An arginine on an exposed strand, flanked by leucines and close to a tryptophan, was the most distinctive residue of this site. The target was a bacterial toxin of the BrnT family, and the binder was a 124-residue nanobody.

Target sequence: MHFTWDERKNALNKAKHGIRFETALLAFDDPLHLSRLERVVGGEERWQTLGSAGGVVLILVAHTYRDHAGQESVRIISARKATAHERKLYEQG

Starting nanobody: QVQLQESGGGLVQAGGSLRLSCTTSGMTSSNQAMSWFRQAPGEEREFVGAIRLGGGSTDYADSVKGRFTISRDNAKNTFYLQMNSLKTEDTAVYYCAKNEWGVASYRVSDIDYWGQGTQVTVSS

Here is the predicted structure of the unmutated complex.
């Protein structure tokens, strides 16, 4: 799985949410992470992934997903701390 | 796209065994729950069993407990329903199903994605 992002958005996300995208990608290493398809915009799949970053903080990552010839690509759009509702969903799992 | 595709249905004699498969597509993780439901002619869809996130613990409807086993193959994004000691009452269309987040679901109203179904017919 290949991760990309816009470095300008990474800096803005750190300023707004206290989370860099280098940290956000750790949610995908959480064996208990949950993902849902939010919508498709112009043929691009937009997803949300709910996962623990390094076992310390539960985060929600907004991202794209593309599987082209078996090559999975994710572009991170934003990341924030999970809400109480999202934590409850994650714990239900 | 999230898609679910069942396979492995067919005709089997009472007392026999059959294994159904459910292949998932889209962004998936090994930590995905999956439920099986069935619908006999003229009846509503009913819960058969589920495999949960994480450690893969399972739950079953009383009518199939001890005869049916749910498992998964993490490498293939495939879930299985092993049906043993089949009875004529098990005749139904079998569906794999999940909610949008892939958490365990036990009621029809909790399901966001359904497969197309696979027919199981148990003859006496």
């Amino acid at each position: 799985m290949h991760f990309t992002w816009d470095e300008r958005k990474n800096a803005l996300n750190k300023a707004k949410h206290g989370i860099r995208f280098e940290t956000a990608l750790l949610a995908f290493d959480d064996p208990l992470h949950l993902s849902r398809l939010e919508r498709v915009v112009g043929g691009e799949e937009r997803w949300q992934t709910l996962g623990s970053a390094g076992g310390v903080v539960l985060i929600l990552v907004a991202h794209t997903y593309r599987d082209h010839a078996g090559q999975e690509s994710v572009r991170i759009i934003s990341a924030r701390k999970a809400t109480a509702h999202e934590r409850k969903l994650y714990e239900q799992g | 796209q999230v898609q679910l595709q069942e396979s492995g249905g067919g005709l089997v004699q009472a007392g026999g065994s059959l294994r159904l498969s459910c292949t998932t597509s889209g962004m998936t993780s090994s930590n995905q729950a999956m439920s099986w439901f069935r619908q006999a002619p003229g009846e509503e869809r009913e819960f058969v069993g589920a495999i949960r996130l994480g450690g893969g613990s399972t739950d079953y409807a009383d009518s199939v407990k001890g005869r049916f086993t749910i498992s998964r193959d993490n490498a293939k994004n495939t879930f299985y329903l092993q049906m043993n000691s089949l009875k004529t009452e098990d005749t139904a269309v079998y569906y794999c199903a999940k909610n949008e987040w892939g958490v365990a679901s036990y009621r029809v109203s909790d399901i966001d994605y359904w497969g197309q179904g696979t027919q199981v017919t148990v003859s006496s």

Residues are numbered sequentially along each chain, not by an antibody scheme. All structures and outcomes came from comparing predicted complexes, and none was measured.

In the starting model, the binder's CDR3 lay against the target strand carrying Leu34 and Arg36, CDR1 reached an aromatic patch around target Trp47, and CDR2 met the target's last residue, Gly93. In the binder's framework, Gln1 made a backbone hydrogen bond to target Glu45, and Val2 rested against Trp47. Each variant was compared with its parent, the best design at that point.

Alanine in place of Met27, in CDR1, was predicted to weaken binding greatly. The methionine had nestled among target Phe28, Trp47, His63 and Tyr65, and without it the nanobody could not be placed reliably. A flexible, sulfur-containing side chain fits well against aromatic rings, and a lone methyl group probably left that space unfilled.

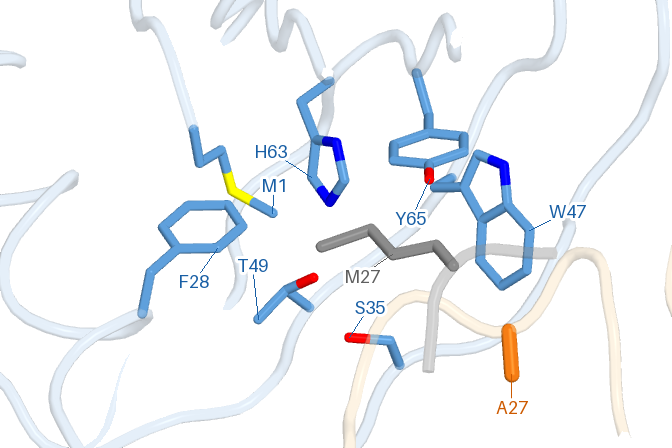
Alanine (orange) in place of Met27 (gray), overlaid on the parent's pose, with target residues including Phe28, Trp47, His63 and Tyr65 in blue. Throughout, dashed lines are the polar contacts of just the one model drawn; some don't hold up in repeat predictions, and the text doesn't count them.

Tyrosine in place of Trp101, in CDR3, was computed to be strongly unfavorable. The tryptophan had spanned target Leu34, Ser35, Arg36 and Gln48 on the strands and Leu89 on a helix. The variant had no dependable binding geometry, which suggests that an aromatic ring alone was insufficient and that the breadth of the indole mattered.

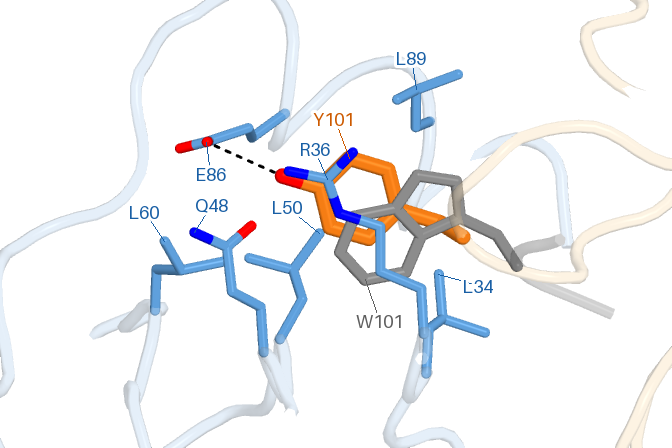
Tyrosine in place of Trp101, with target residues including Leu34, Arg36, Gln48 and Leu89.

With methionine in place of Glu100, also in CDR3, predicted binding weakened sharply. The glutamate had lain against target Arg36 and formed a salt bridge with it, whereas the variant gave only an uncertain complex. Methionine has similar reach but no charge, so the lost ion pair was the likely cause.

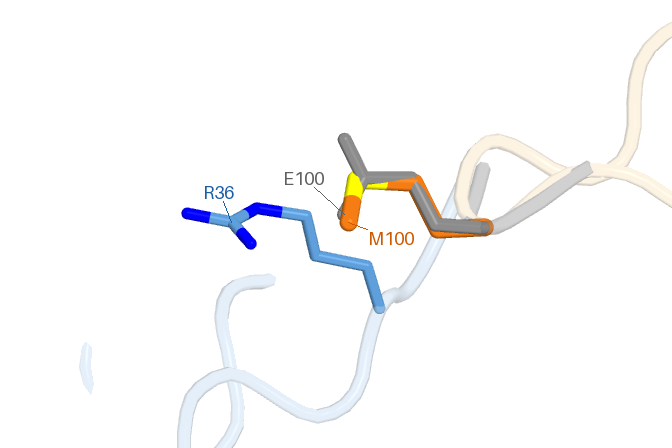
Methionine in place of Glu100, overlaid on the parent's pose, beside target Arg36.

Lysine in place of Glu100 was computed to be highly unfavorable. It put a positive charge where the salt bridge to target Arg36 had been, and no convincing pose emerged. Repulsion may have contributed, but since neutral methionine also fared badly, the simplest inference was that this position needed its negative charge.

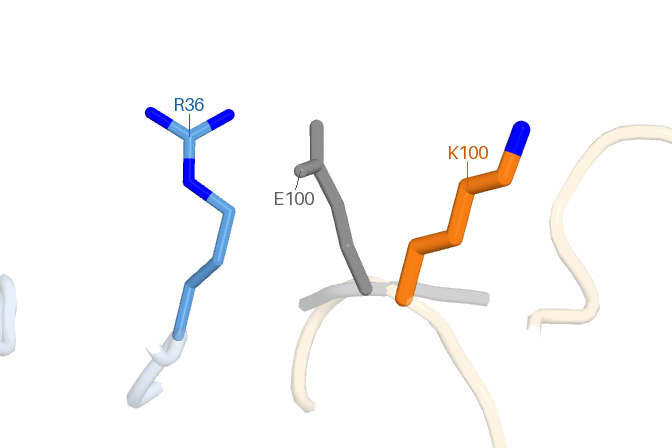
Lysine in place of Glu100, beside target Arg36.

Valine in place of Asn31, in CDR1, left predicted binding essentially unchanged, and the parent was kept. The asparagine had only grazed the target loop of Pro31, Leu32 and His33, and the valine made no consistent contact. Little appeared to depend on the amide, and the hydrophobic replacement found nothing to hold.

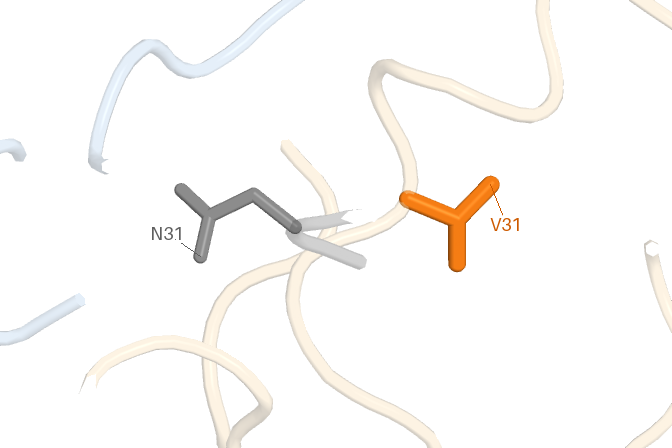
Valine in place of Asn31, with the parent overlaid on the variant's pose and no target residue near enough to draw.

Glutamate in place of Asn31 was predicted to weaken binding severely. Although the asparagine's contact with target residues 31 to 33 had been marginal, the whole complex became uncertain. Since valine was tolerated, the added charge or length may have been responsible, but the contacts did not settle this.

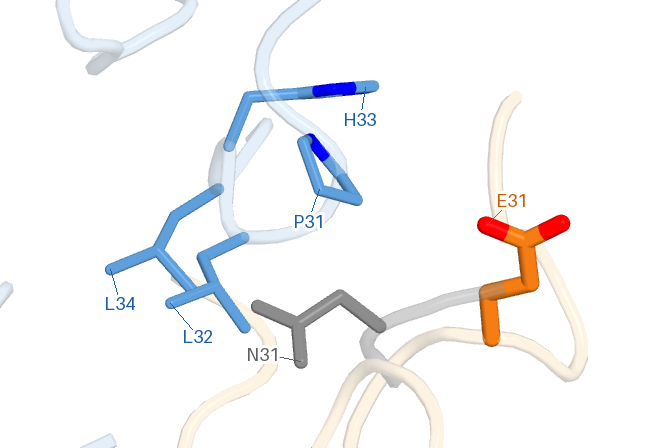
Glutamate in place of Asn31, with target Pro31, Leu32, His33 and Leu34.

Phenylalanine in place of Tyr113, at the end of CDR3, was computed to be unfavorable. The tyrosine had just brushed target Leu37, and the variant lacked a reliable pose. Only a hydroxyl group was removed, and so faint a contact did not explain the loss.

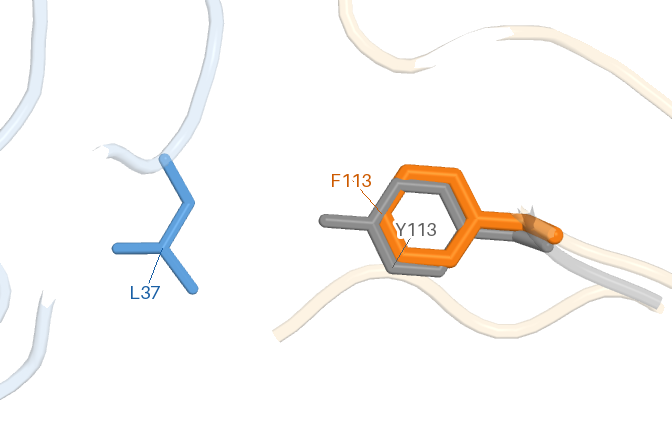
Phenylalanine in place of Tyr113, near target Leu37.

Valine in place of Tyr113 weakened predicted binding. A small branched side chain replaced the ring near target Leu37, and the nanobody's placement was again doubtful. Both substitutions removed the hydroxyl, so the intact tyrosine may have helped support the shape of CDR3.

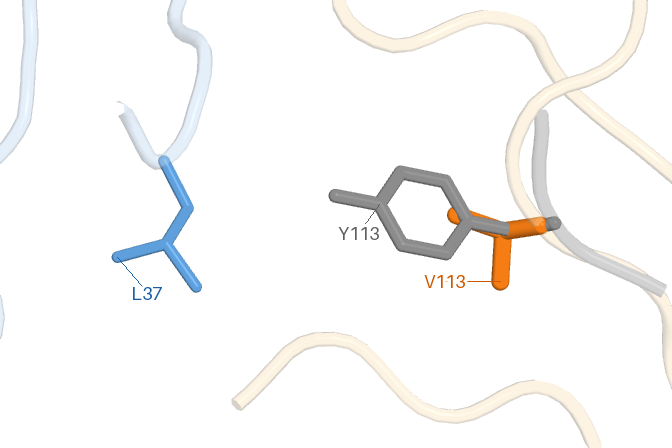
Valine in place of Tyr113, near target Leu37.

In CDR2, phenylalanine in place of Gly54 was computed to be very unfavorable. The glycine had scarcely reached target Leu32, and the variant settled into no trustworthy arrangement. A ring might have been expected to suit a neighboring leucine, but a rigid, nonpolar group apparently fitted this spot poorly.

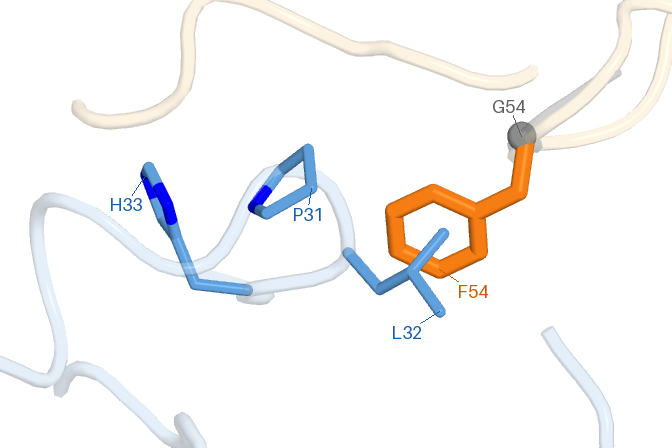
Phenylalanine in place of Gly54, overlaid on the parent's pose, with target Pro31, Leu32 and His33.

Arginine in place of Leu53, in CDR2, was predicted to strengthen binding, and this variant became the parent. The leucine had contributed only a main-chain hydrogen bond with target Gly93. The arginine instead hydrogen-bonded to the backbone of target Leu32 and Tyr90 while lying against Leu34 and Gly93. Elsewhere, binder Met27 gained contact with target Met1. Arginine carries several hydrogen-bond donors on a long stem, which probably let it link carbonyls of the loop and the final helix.

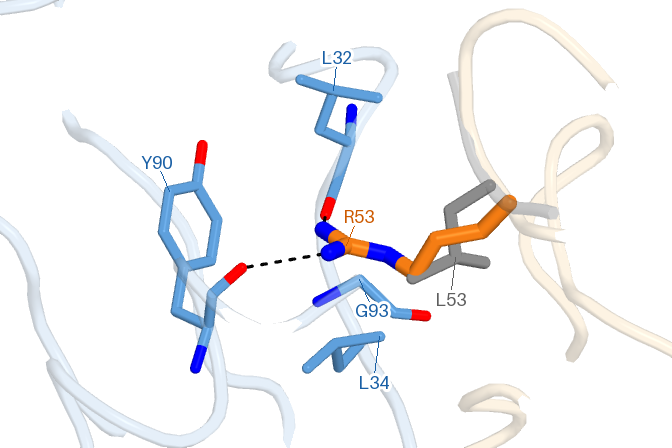
Arginine in place of Leu53, with target Leu32, Leu34, Tyr90 and Gly93.

Arginine in place of Gly102, in CDR3, was computed to be strongly unfavorable. The glycine had made only glancing contact with target Leu34, and the variant could not be positioned with confidence. A large side chain may have crowded the adjacent binder Trp101, or the loop may have needed glycine's backbone freedom.

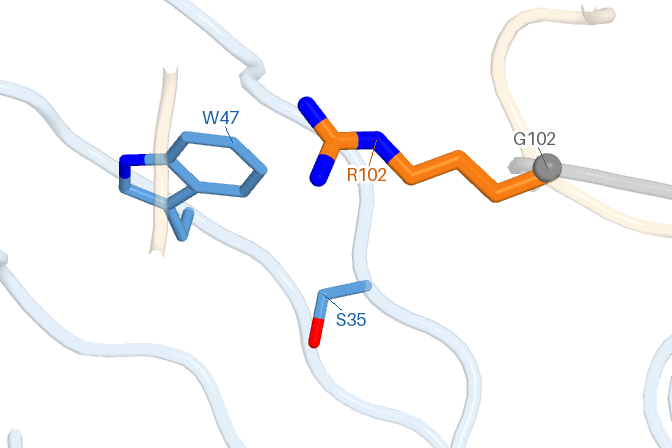
Arginine in place of Gly102, with target Ser35 and Trp47.

Tryptophan in place of Arg53 greatly weakened predicted binding. The indole rested against target Leu32 alone, giving up the arginine's hydrogen bonds to the Leu32 and Tyr90 backbone and its packing with Leu34 and Gly93. With both leucine and tryptophan ranked below arginine, this position seemed to reward far-reaching hydrogen-bond donors over hydrophobic bulk.

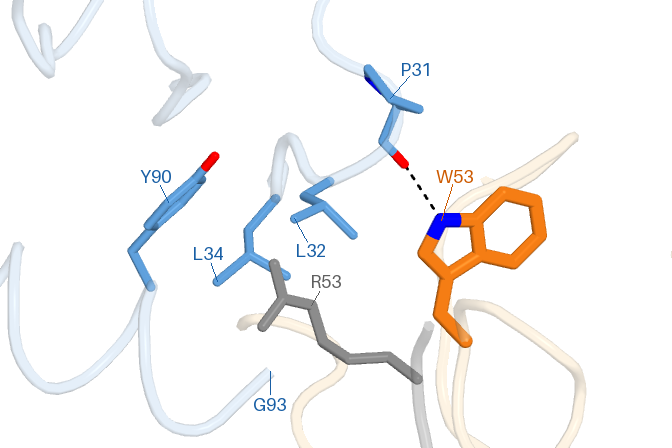
Tryptophan in place of Arg53, with target Pro31, Leu32, Leu34, Tyr90 and Gly93.

Phenylalanine in place of Gly54, this time in the parent carrying Arg53, was computed to be highly unfavorable. As before, a slight touch on target Leu32 gave way to an ill-defined complex. The penalty therefore did not seem to depend on whether leucine or arginine occupied the preceding position.

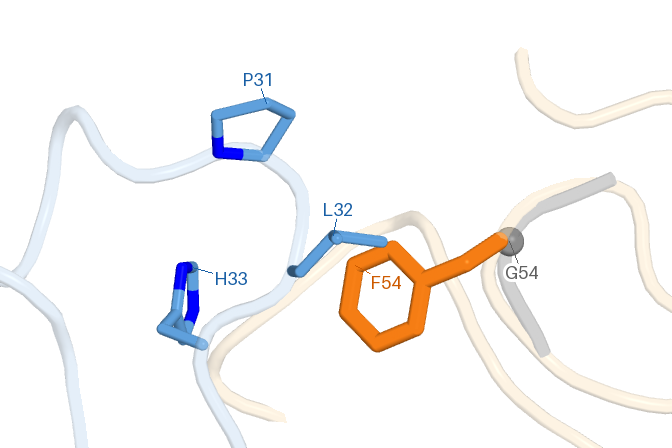
Phenylalanine in place of Gly54, overlaid on the pose of the Arg53 parent, with target Pro31, Leu32 and His33.

Isoleucine in place of Ala104, in CDR3, was computed to be favorable and was carried forward with Arg53. The main-chain hydrogen bond with target Gly93 remained, and the larger side chain now also packed against that residue. Binder Met27 picked up a contact with target Val74 as well. The gain plausibly came from adding close packing around an existing hydrogen bond.

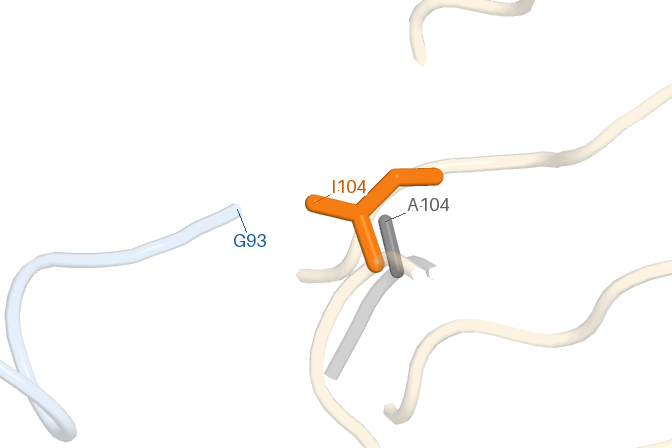
Isoleucine in place of Ala104, beside target Gly93.

Methionine in place of Trp101 was predicted to weaken binding by a wide margin. The parent's indole had covered target Leu34, Ser35, Arg36, Gln48 and Leu89, and the variant had no credible pose. A flexible hydrophobic chain thus failed to replace it, as tyrosine had, pointing again to a need for a large, flat ring system.

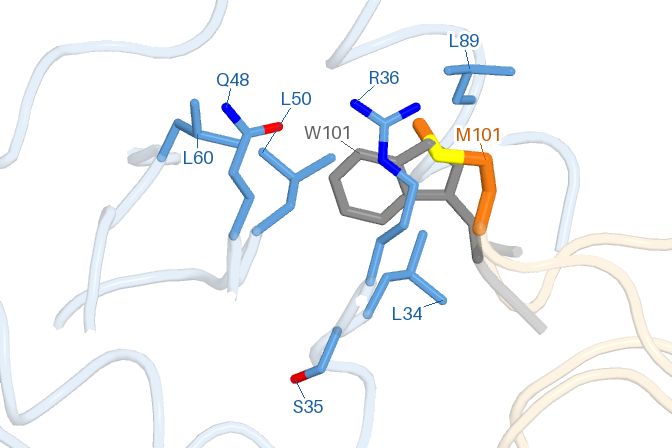
Methionine in place of Trp101, with target residues including Leu34, Ser35, Arg36, Gln48 and Leu89.

Arginine in place of Gly54 strengthened predicted binding and joined Arg53 and Ile104 in the parent. Where glycine had hardly met target Leu32, the arginine lay against Leu32, Glu91 and Gly93 and hydrogen-bonded to the backbone of Tyr90 and Gln92. Binder Ser29 lost its hydrogen bond to the backbone of target Pro31, a cost that was apparently outweighed.

Size alone was therefore unlikely to explain the phenylalanine results, although those variants lacked Ile104. The C-terminal end of a helix exposes carbonyl oxygens, which a flexible, positively charged donor can satisfy and a phenyl ring cannot.

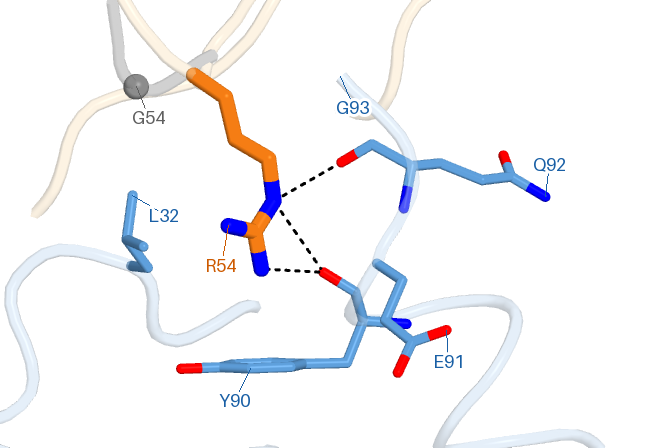
Arginine in place of Gly54, with target Leu32, Tyr90, Glu91, Gln92 and Gly93.

Glycine in place of Ser30, in CDR1, was computed to be roughly neutral and was not kept. The serine had touched target His33 and hydrogen-bonded to its backbone, while the glycine made no lasting contact. That bond probably contributed little, as is common where water can take a partner's place.

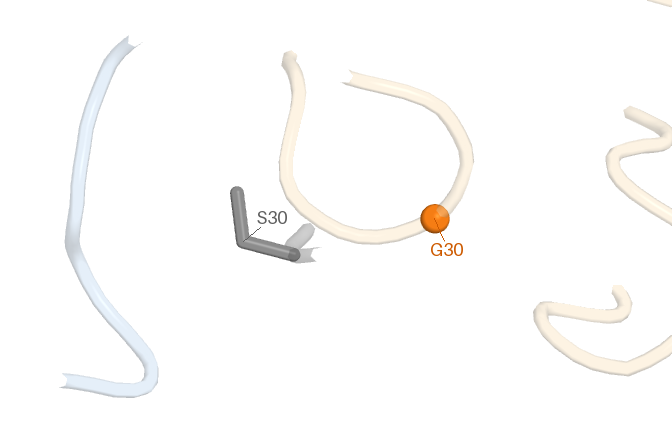
Glycine in place of Ser30, with the parent overlaid on the variant's pose and no target residue near enough to draw.

The best design overall carried arginine in place of Leu53, arginine in place of Gly54 and isoleucine in place of Ala104. It was predicted to bind far better than the starting nanobody, and its interface was modelled with confidence.

Final nanobody: QVQLQESGGGLVQAGGSLRLSCTTSGMTSSNQAMSWFRQAPGEEREFVGAIRRRGGSTDYADSVKGRFTISRDNAKNTFYLQMNSLKTEDTAVYYCAKNEWGVISYRVSDIDYWGQGTQVTVSS

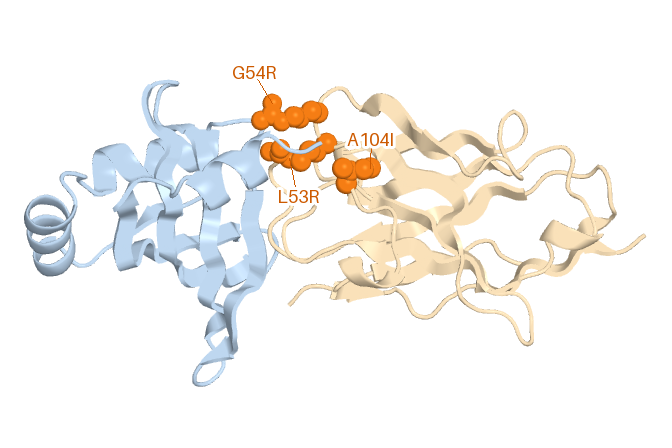
The whole final complex, with the target in pale blue, the binder in pale orange and the side chains that differ from the start as orange spheres.

The predictions favored a binder with three anchors: methionine at position 27 in the target's aromatic patch, glutamate at 100 paired with target Arg36, and tryptophan at 101 reaching from the strands to target Leu89. They also favored a closer hold on the target's C-terminal end, with arginines at binder positions 53 and 54 donating hydrogen bonds to the backbone and isoleucine at 104 against target Gly93. Binder Gln1, Val2, Arg52 and Val103 made contacts too, but were never varied.

On the binder, the predictions disfavored shrinking Met27 or Trp101, removing the negative charge at 100, and placing aromatic rings at 53 or 54. Positions 30 and 31 each tolerated a small neutral substitution, but light contact did not make a position free to change: glutamate at 31, arginine at 102 and both replacements of Tyr113 were all predicted to weaken binding.